# Fitting a nanobody to an AHH domain-containing protein

A phenylalanine sits in a loop of the target, an AHH domain-containing protein from Pseudomonas, beside helices that carry several glutamates. Our binder is a nanobody facing this site. All structures and changes in binding here come from computation, not measurement.

Target: MNRNLGGIKYDNLQAHHIIPEEVWKENITFLGDIGIGGNMDHKENGVLMPDSPAKANQMRRQFYHCGSHAAYSKEVQEEIDAIASDYYDNDITKEQARQRISAIQSRNRALLKSPAIPGLSPVRLS

Starting nanobody: EVQLVESGGGLVQAGGFLRLSCELRGSIFSIFLMAWFRQAPGKEREFVAGMRLNIDYAEFVKGRFTISRDNAKSTVYLQMSSLKPEDTAIYFCARGWLGTPDLGPSDMKYWGRGTQVTVSS

A model of the two together, with the target as the first chain:
């Protein structure tokens, strides 16, 4: 399997880093220390997002991404900070830290891919 | 600073009604699980109702309580009807961790101070 060294999209995954680029870069030392610093553009960190309410309706998705998402990024940052704290305090191993990062990605992917609920308008990721 | 501000508690007779409100301040509202828990004296805090996209109720309140939300006001509501003395408790509003699928107390990141509901017989 070819590794993407330039941070380019895998296959047909487009447009959105689940752990945002600004958060990844802020935590690059920690992510590097646990062996995943180069994984920002891997498919585990990607998800296709609608970019408007109309596109969200067309894709039958509940959330869309348009513009900045500072609140989303802050929540991701805080969770990563907690993992890093536990790792550097020797409360968890590198493998446990990687599992918790993967859990963030899986959980947030499921949230972001939430199917539209009839009668509920699409929600902008903020 | 994230804050949850509950209101609407009070004293009510059995069979009565109350509407609890919880305003989320300092956080985006629409993407998070919002939940109501309650704690009676000497008891553990227990889940009552939750809402993000799906609505979930504890069995002991089904058919009597309704959770709803107003995204424009960043407020979640608990409409309580057919109240019983065993519903007497402090009711807490909580906001979940981003994307959490679970409804336990450890799955909540922020808690309100609570509002007392007392149901007299």
């Amino acid at each position: 399997m070819n590794r993407n060294l330039g941070g380019i999209k895998y296959d047909n995954l487009q447009a959105h880093h689940i752990i945002p680029e600004e958060v990844w870069k802020e935590n690059i030392t920690f992510l590097g220390d646990i062996g995943i610093g180069g994984n920002m553009d891997h498919k585990e960190n990607g998800v296709l997002m609608p970019d408007s309410p109309a596109k969200a309706n067309q894709m039958r998705r509940q959330f869309y991404h348009c513009g900045s998402h500072a609140a989303y990024s802050k929540e991701v940052q805080e969770e990563i900070d907690a993992i890093a704290s536990d790792y550097y305090d020797n409360d968890i191993t590198k493998e446990q830290a990687r599992q918790r990062i993967s859990a963030i990605q899986s959980r947030n992917r499921a949230l972001l891919k939430s199917p539209a609920i009839p009668g509920l308008s699409p929600v902008r990721l903020s | 600073e994230v804050q949850l501000v509950e209101s609407g508690g009070g004293l009510v007779q059995a069979g009565g009604f109350l509407r609890l409100s919880c305003e989320l301040r300092g956080s985006i509202f629409s993407i998070f699980l919002m939940a109501w828990f309650r704690q009676a004296p000497g008891k553990e805090r227990e889940f009552v109702a939750g809402m993000r996209l799906n609505i979930d109720y504890a069995e002991f309140v089904k058919g009597r309580f309704t959770i709803s939300r107003d995204n424009a006001k960043s407020t979640v509501y608990l409409q309580m009807s057919s109240l019983k003395p065993e519903d007497t408790a402090i009711y807490f509003c909580a906001r979940g961790w981003l994307g959490t699928p679970d409804l336990g107390p450890s799955d909540m990141k922020y808690w309100g101070r609570g509002t007392q509901v007392t149901v007299s017989s």

Numbering runs sequentially along each chain, not by an antibody scheme. Residues are the binder's unless assigned to the target. Each mutant is built from and compared with the template, the best design so far.

## CDR1 and the other binding loops

Problem: Judge the I31->S mutant: does predicted binding drop?

Solution: Yes, sharply. I31 in CDR1 rests against the target's loop phenylalanine, F63, and the mutant has no reliable pose. Small, polar serine probably gives up packing that this template needs.

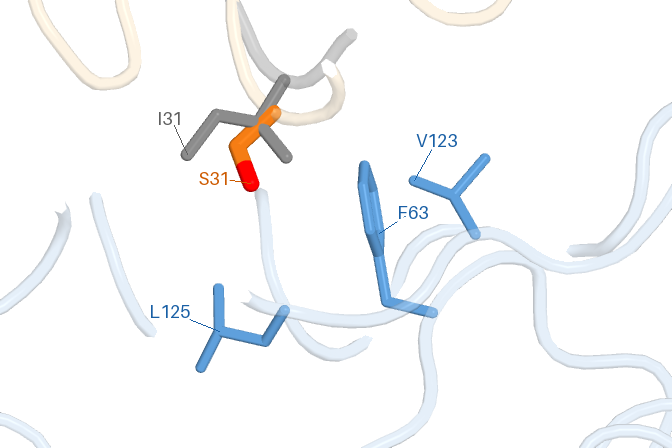
I31->S near target F63, with the old side chain gray, the new one orange and target residues blue. These views use one predicted model apiece and draw its polar contacts as dashes; the description keeps to bonds found in a majority of the models.

Problem: True or false: T100->D is predicted to favor binding.

Solution: False; it is expected to disfavor binding strongly. T100 in CDR3 only grazes target R107. Aspartate might seem a good partner for arginine, yet no convincing complex emerges, and the contacts do not explain why.

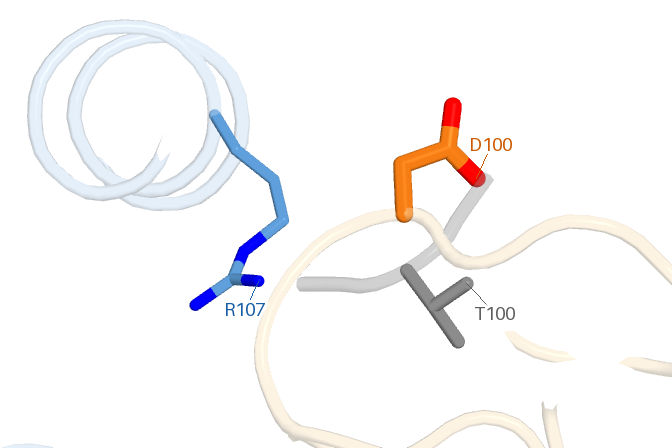
T100->D beside target R107.

Problem: Is I31->L with L53->Y likely to strengthen binding?

Solution: No, it probably weakens it. I31 meets target F63, while L53 in CDR2 lies against target Q62, F63 and I117. The mutant's placement is uncertain, and either mutation could be responsible.

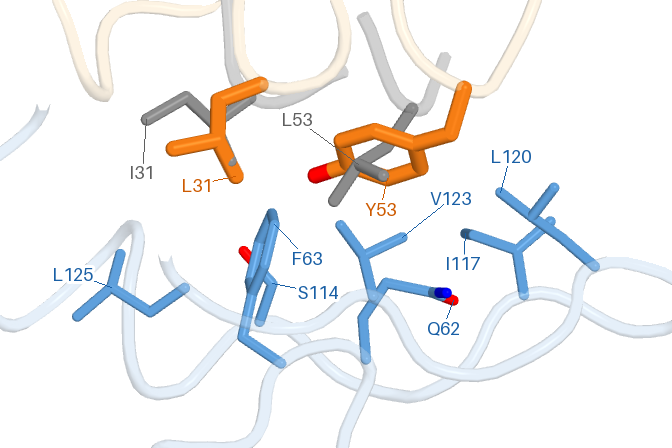
I31->L and L53->Y near target Q62, F63 and I117.

Problem: Following S30->I and I31->L, how does predicted binding compare with the template's?

Solution: It is better, and this mutant becomes the template. S30 hardly reaches target V123, whereas I30 packs against target Q62, F63 and L120. L31 keeps target F63 and adds target L111 and L125. Together they plausibly bury more nonpolar surface.

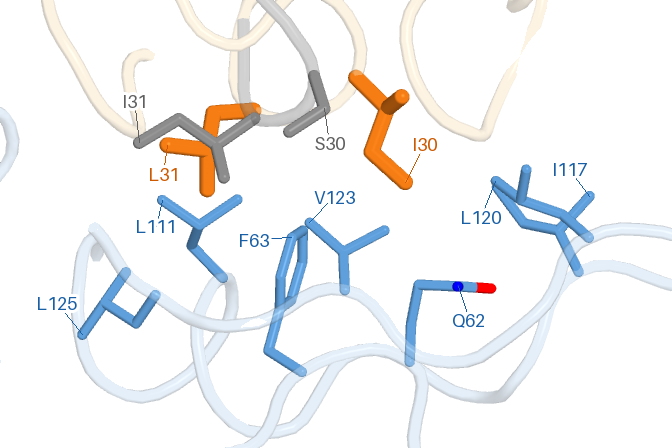
S30->I and I31->L among target Q62, F63, L111, L120 and L125.

## CDR2, CDR3 and the target's helices

Problem: Judge the mutant with R52->W and L98->T: does predicted binding drop?

Solution: Yes, steeply. R52 touches target L111 and hydrogen-bonds to target S114. L98 nestles among target Y72, E75, N108 and L111, with a backbone hydrogen bond to target R107. Both sets of contacts are at stake, and no dependable pose remains.

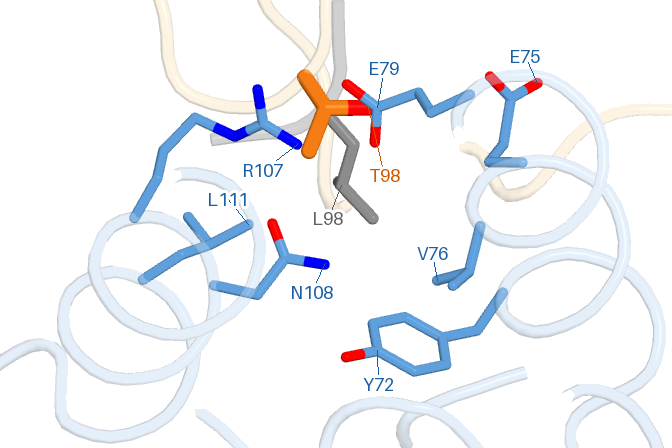
L98->T among target Y72, E75, N108 and L111.

Problem: True or false: L53->D with T100->D is predicted to favor binding.

Solution: False; modelled binding is far worse. In this template L53 contacts target I117 and T100 skims target R107. The mutant cannot be placed reliably. T100->D is already harmful alone in the starting design, so the cost of a charge at 53 is unclear.

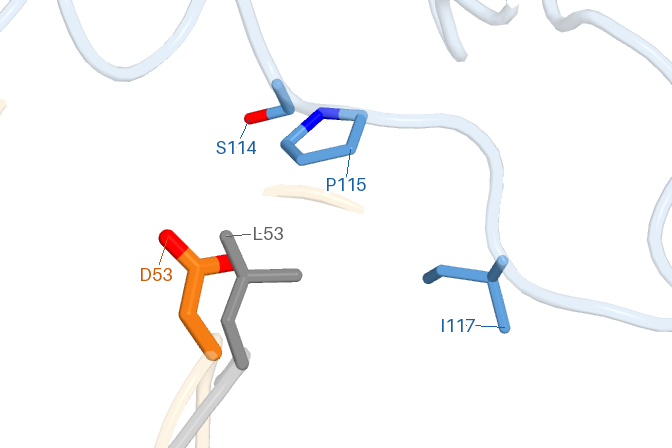
L53->D near target I117, with the mutant overlaid on the template's pose.

Problem: Is W97->R with L98->T likely to strengthen binding?

Solution: No, it probably weakens it greatly. W97 lies against target E79, where arginine could in principle form a salt bridge, but no trustworthy pose appears. Losing L98's packing may mask whatever arginine does.

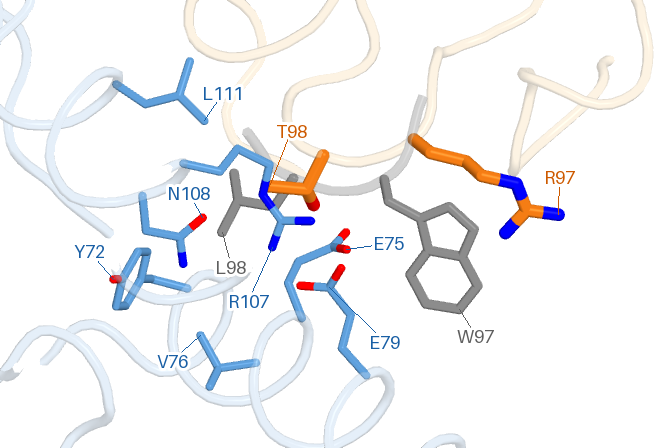
W97->R and L98->T near target Y72, E79 and L111.

Problem: Following R95->K and Y110->L, how does predicted binding compare?

Solution: It is much worse. R95 forms a salt bridge with target E75, and Y110 brushes target E78. Lysine keeps the charge but has less reach and fewer hydrogen-bond donors. That may matter, though the uncertain pose and paired mutations leave the cause open.

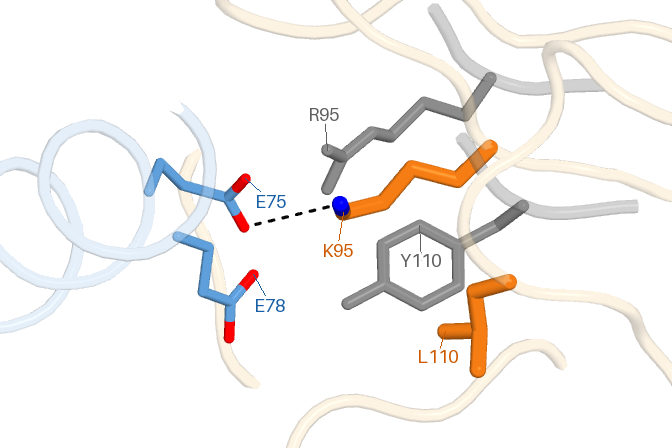
R95->K and Y110->L beside target E75 and E78.

Problem: Judge the L98->I mutant: does predicted binding drop?

Solution: Yes, by a wide margin, and the pose becomes unreliable. Isoleucine is just as large and nonpolar as leucine but branches nearer the backbone. The niche formed by target Y72, E75, N108 and L111 therefore seems to select for shape.

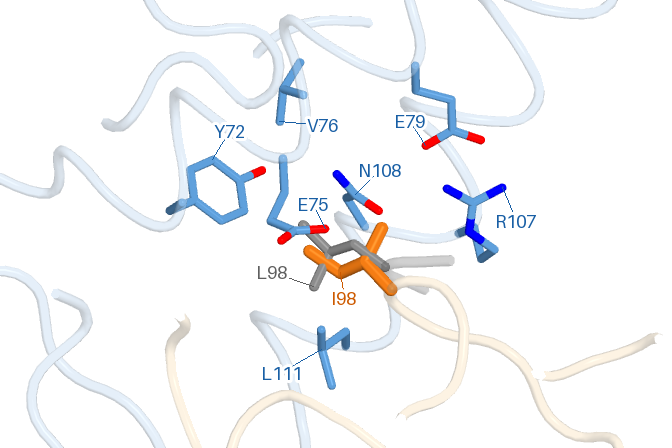
L98->I among target Y72, E75, N108 and L111.

Problem: True or false: R52->Y with G99->R is predicted to favor binding.

Solution: False; computed binding falls heavily, with no settled pose. G99 lightly touches target R107, N108 and L111. Arginine there could crowd the helix and repel target R107, while tyrosine at 52 could forfeit the bond to target S114.

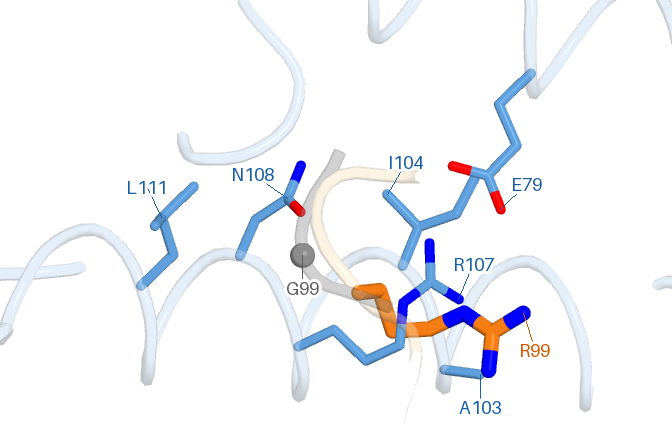
G99->R near target R107, N108 and L111, overlaid on the template's pose.

Problem: Is L53->T with L98->M likely to strengthen binding?

Solution: No, weaker binding is predicted. L53 reaches target I117, but the shorter T53 has no consistent partner. M98 retains leucine's packing partners, perhaps through its flexibility, yet lacks the backbone hydrogen bond to target R107. Either loss could count.

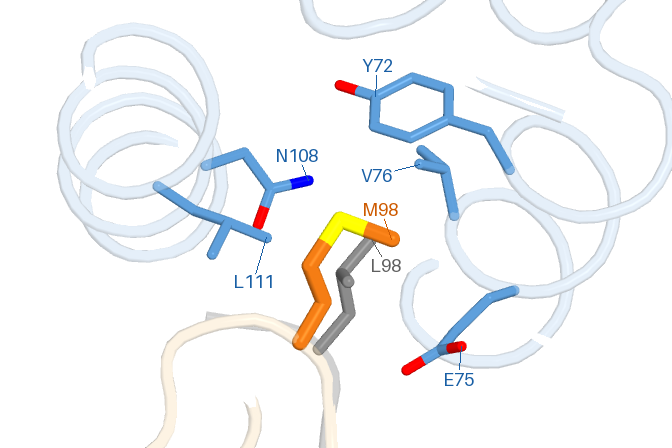
L98->M among target Y72, E75, N108 and L111.

Problem: Following L53->N and G99->Y, how does predicted binding compare?

Solution: It is far worse, and the complex is poorly defined. Polar asparagine may suit target I117 less than leucine does, and tyrosine may not fit where glycine skirts target R107, N108 and L111.

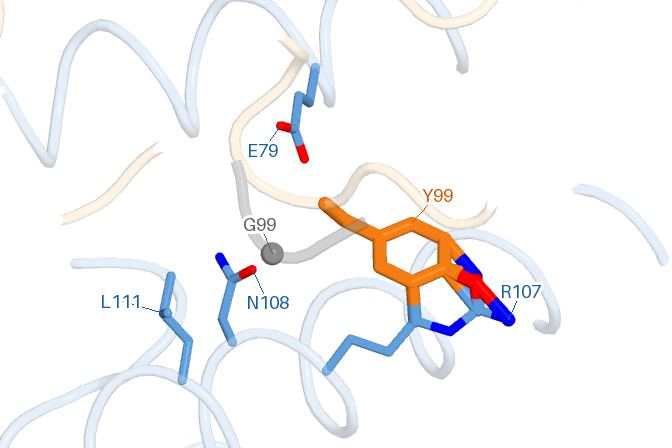
G99->Y beside target R107, N108 and L111.

## CDR1 and CDR3 across the site

Problem: Judge the mutant with I30->T and L98->P: does predicted binding drop?

Solution: Yes, severely, leaving no credible pose. Threonine offers target Q62, F63 and L120 less nonpolar surface than I30 does. Proline removes leucine's reach toward target Y72 and L111 and may also bend CDR3.

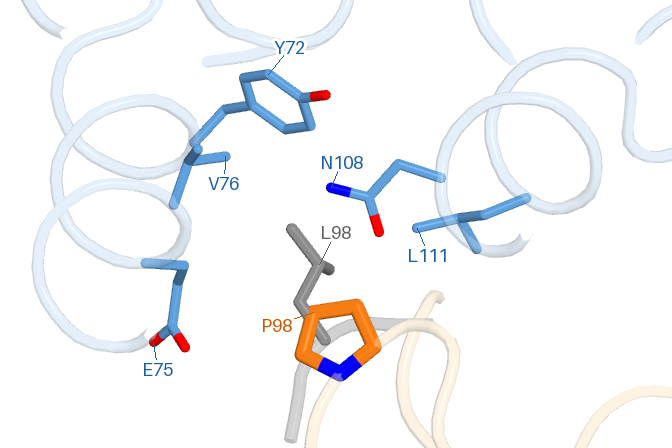
L98->P near target Y72 and L111, overlaid on the template's pose.

Problem: True or false: L31->S with F32->T is predicted to favor binding.

Solution: True, and both mutations enter the template. Of L31's partners, S31 keeps only target F63. F32 leans on target E75, whereas T32 just grazes target L111.

The neighbors shift too. S27 gains a hydrogen bond to target E75, and I28 trades target S126 for target F63 and Y72, while I30 leaves target F63 and R52 leaves target L111. Smaller side chains may let CDR1 settle differently, which could explain why serine at 31 is accepted here but costly in the starting design.

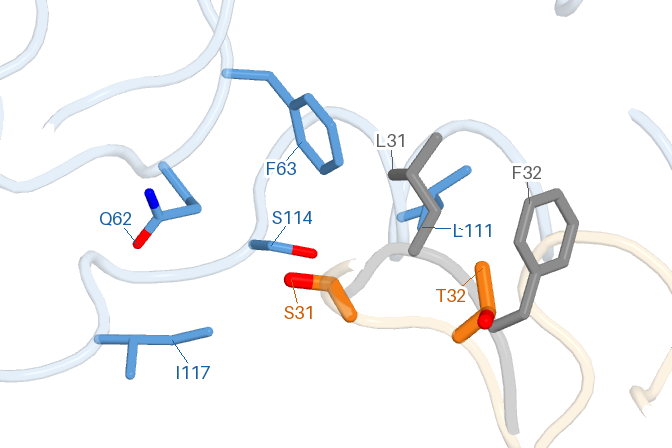
L31->S and F32->T near target F63 and L111, with the old binder overlaid on the new pose.

Problem: Is W97->Y likely to strengthen binding?

Solution: Yes, a large gain is predicted, and the template takes this mutation. Y97 keeps tryptophan's contact with target E79 and adds target R107. Elsewhere, L53 now meets target P115, and Y110 hydrogen-bonds to target E78. The smaller ring may seat CDR3 better against the helices.

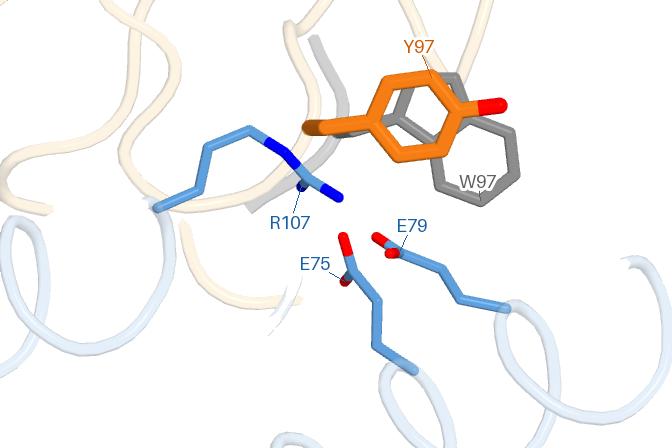
W97->Y beside target E79 and R107.

Problem: Following I30->A and S31->L, how does predicted binding compare?

Solution: It is much worse. I30 packs against target Q62, L120 and V123, whereas A30 makes only glancing contacts. L31 extends beyond target F63 to target Q62, S114 and I117. However, R52 loses its hydrogen bonds to target S114 and the backbone of target A110, and L53 leaves target P115. Leucine, accepted in an earlier template, may displace CDR2 here, though its effect cannot be separated from alanine's.

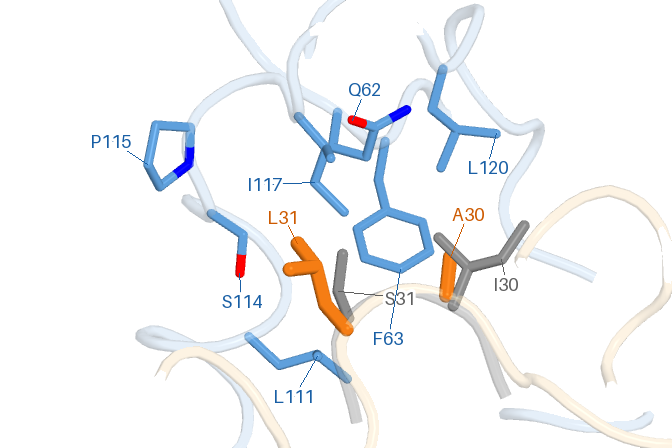
I30->A and S31->L among target Q62, F63, S114, I117 and L120.

## The whole interface

The best design carries S30->I, I31->S, F32->T and W97->Y. It has a confidently modelled interface and is predicted to bind far better than the start.

Final nanobody: EVQLVESGGGLVQAGGFLRLSCELRGSIFISTLMAWFRQAPGKEREFVAGMRLNIDYAEFVKGRFTISRDNAKSTVYLQMSSLKPEDTAIYFCARGYLGTPDLGPSDMKYWGRGTQVTVSS

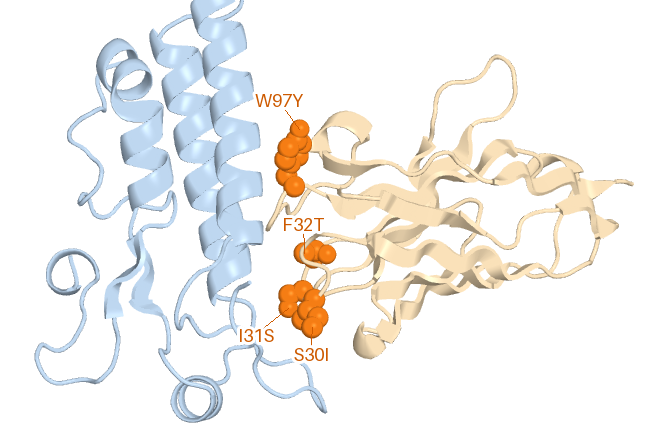
The final complex, with the target pale blue, the binder pale orange and side chains that differ from the start as orange spheres.

Against the target's helices, the predictions favor tyrosine over tryptophan at 97, and leucine at 98. They also favor charged or polar partners for the glutamates: R95 and S27 for target E75, and K109 and Y110 for target E78.

Along the target's loops, they favor nonpolar packing from I28, I30 and L53, with R52 hydrogen-bonding to target S114. Small residues at 31 and 32 are favored as a pair alongside I30, although serine at 31 alone sets the starting design back.

The predictions argue against aspartate at 100 and against replacing L98, even with isoleucine. Bulk at 99, polar residues at 53, a smaller residue at 30 and replacements for R52 or R95 also look unfavorable, but that evidence comes only from paired mutations.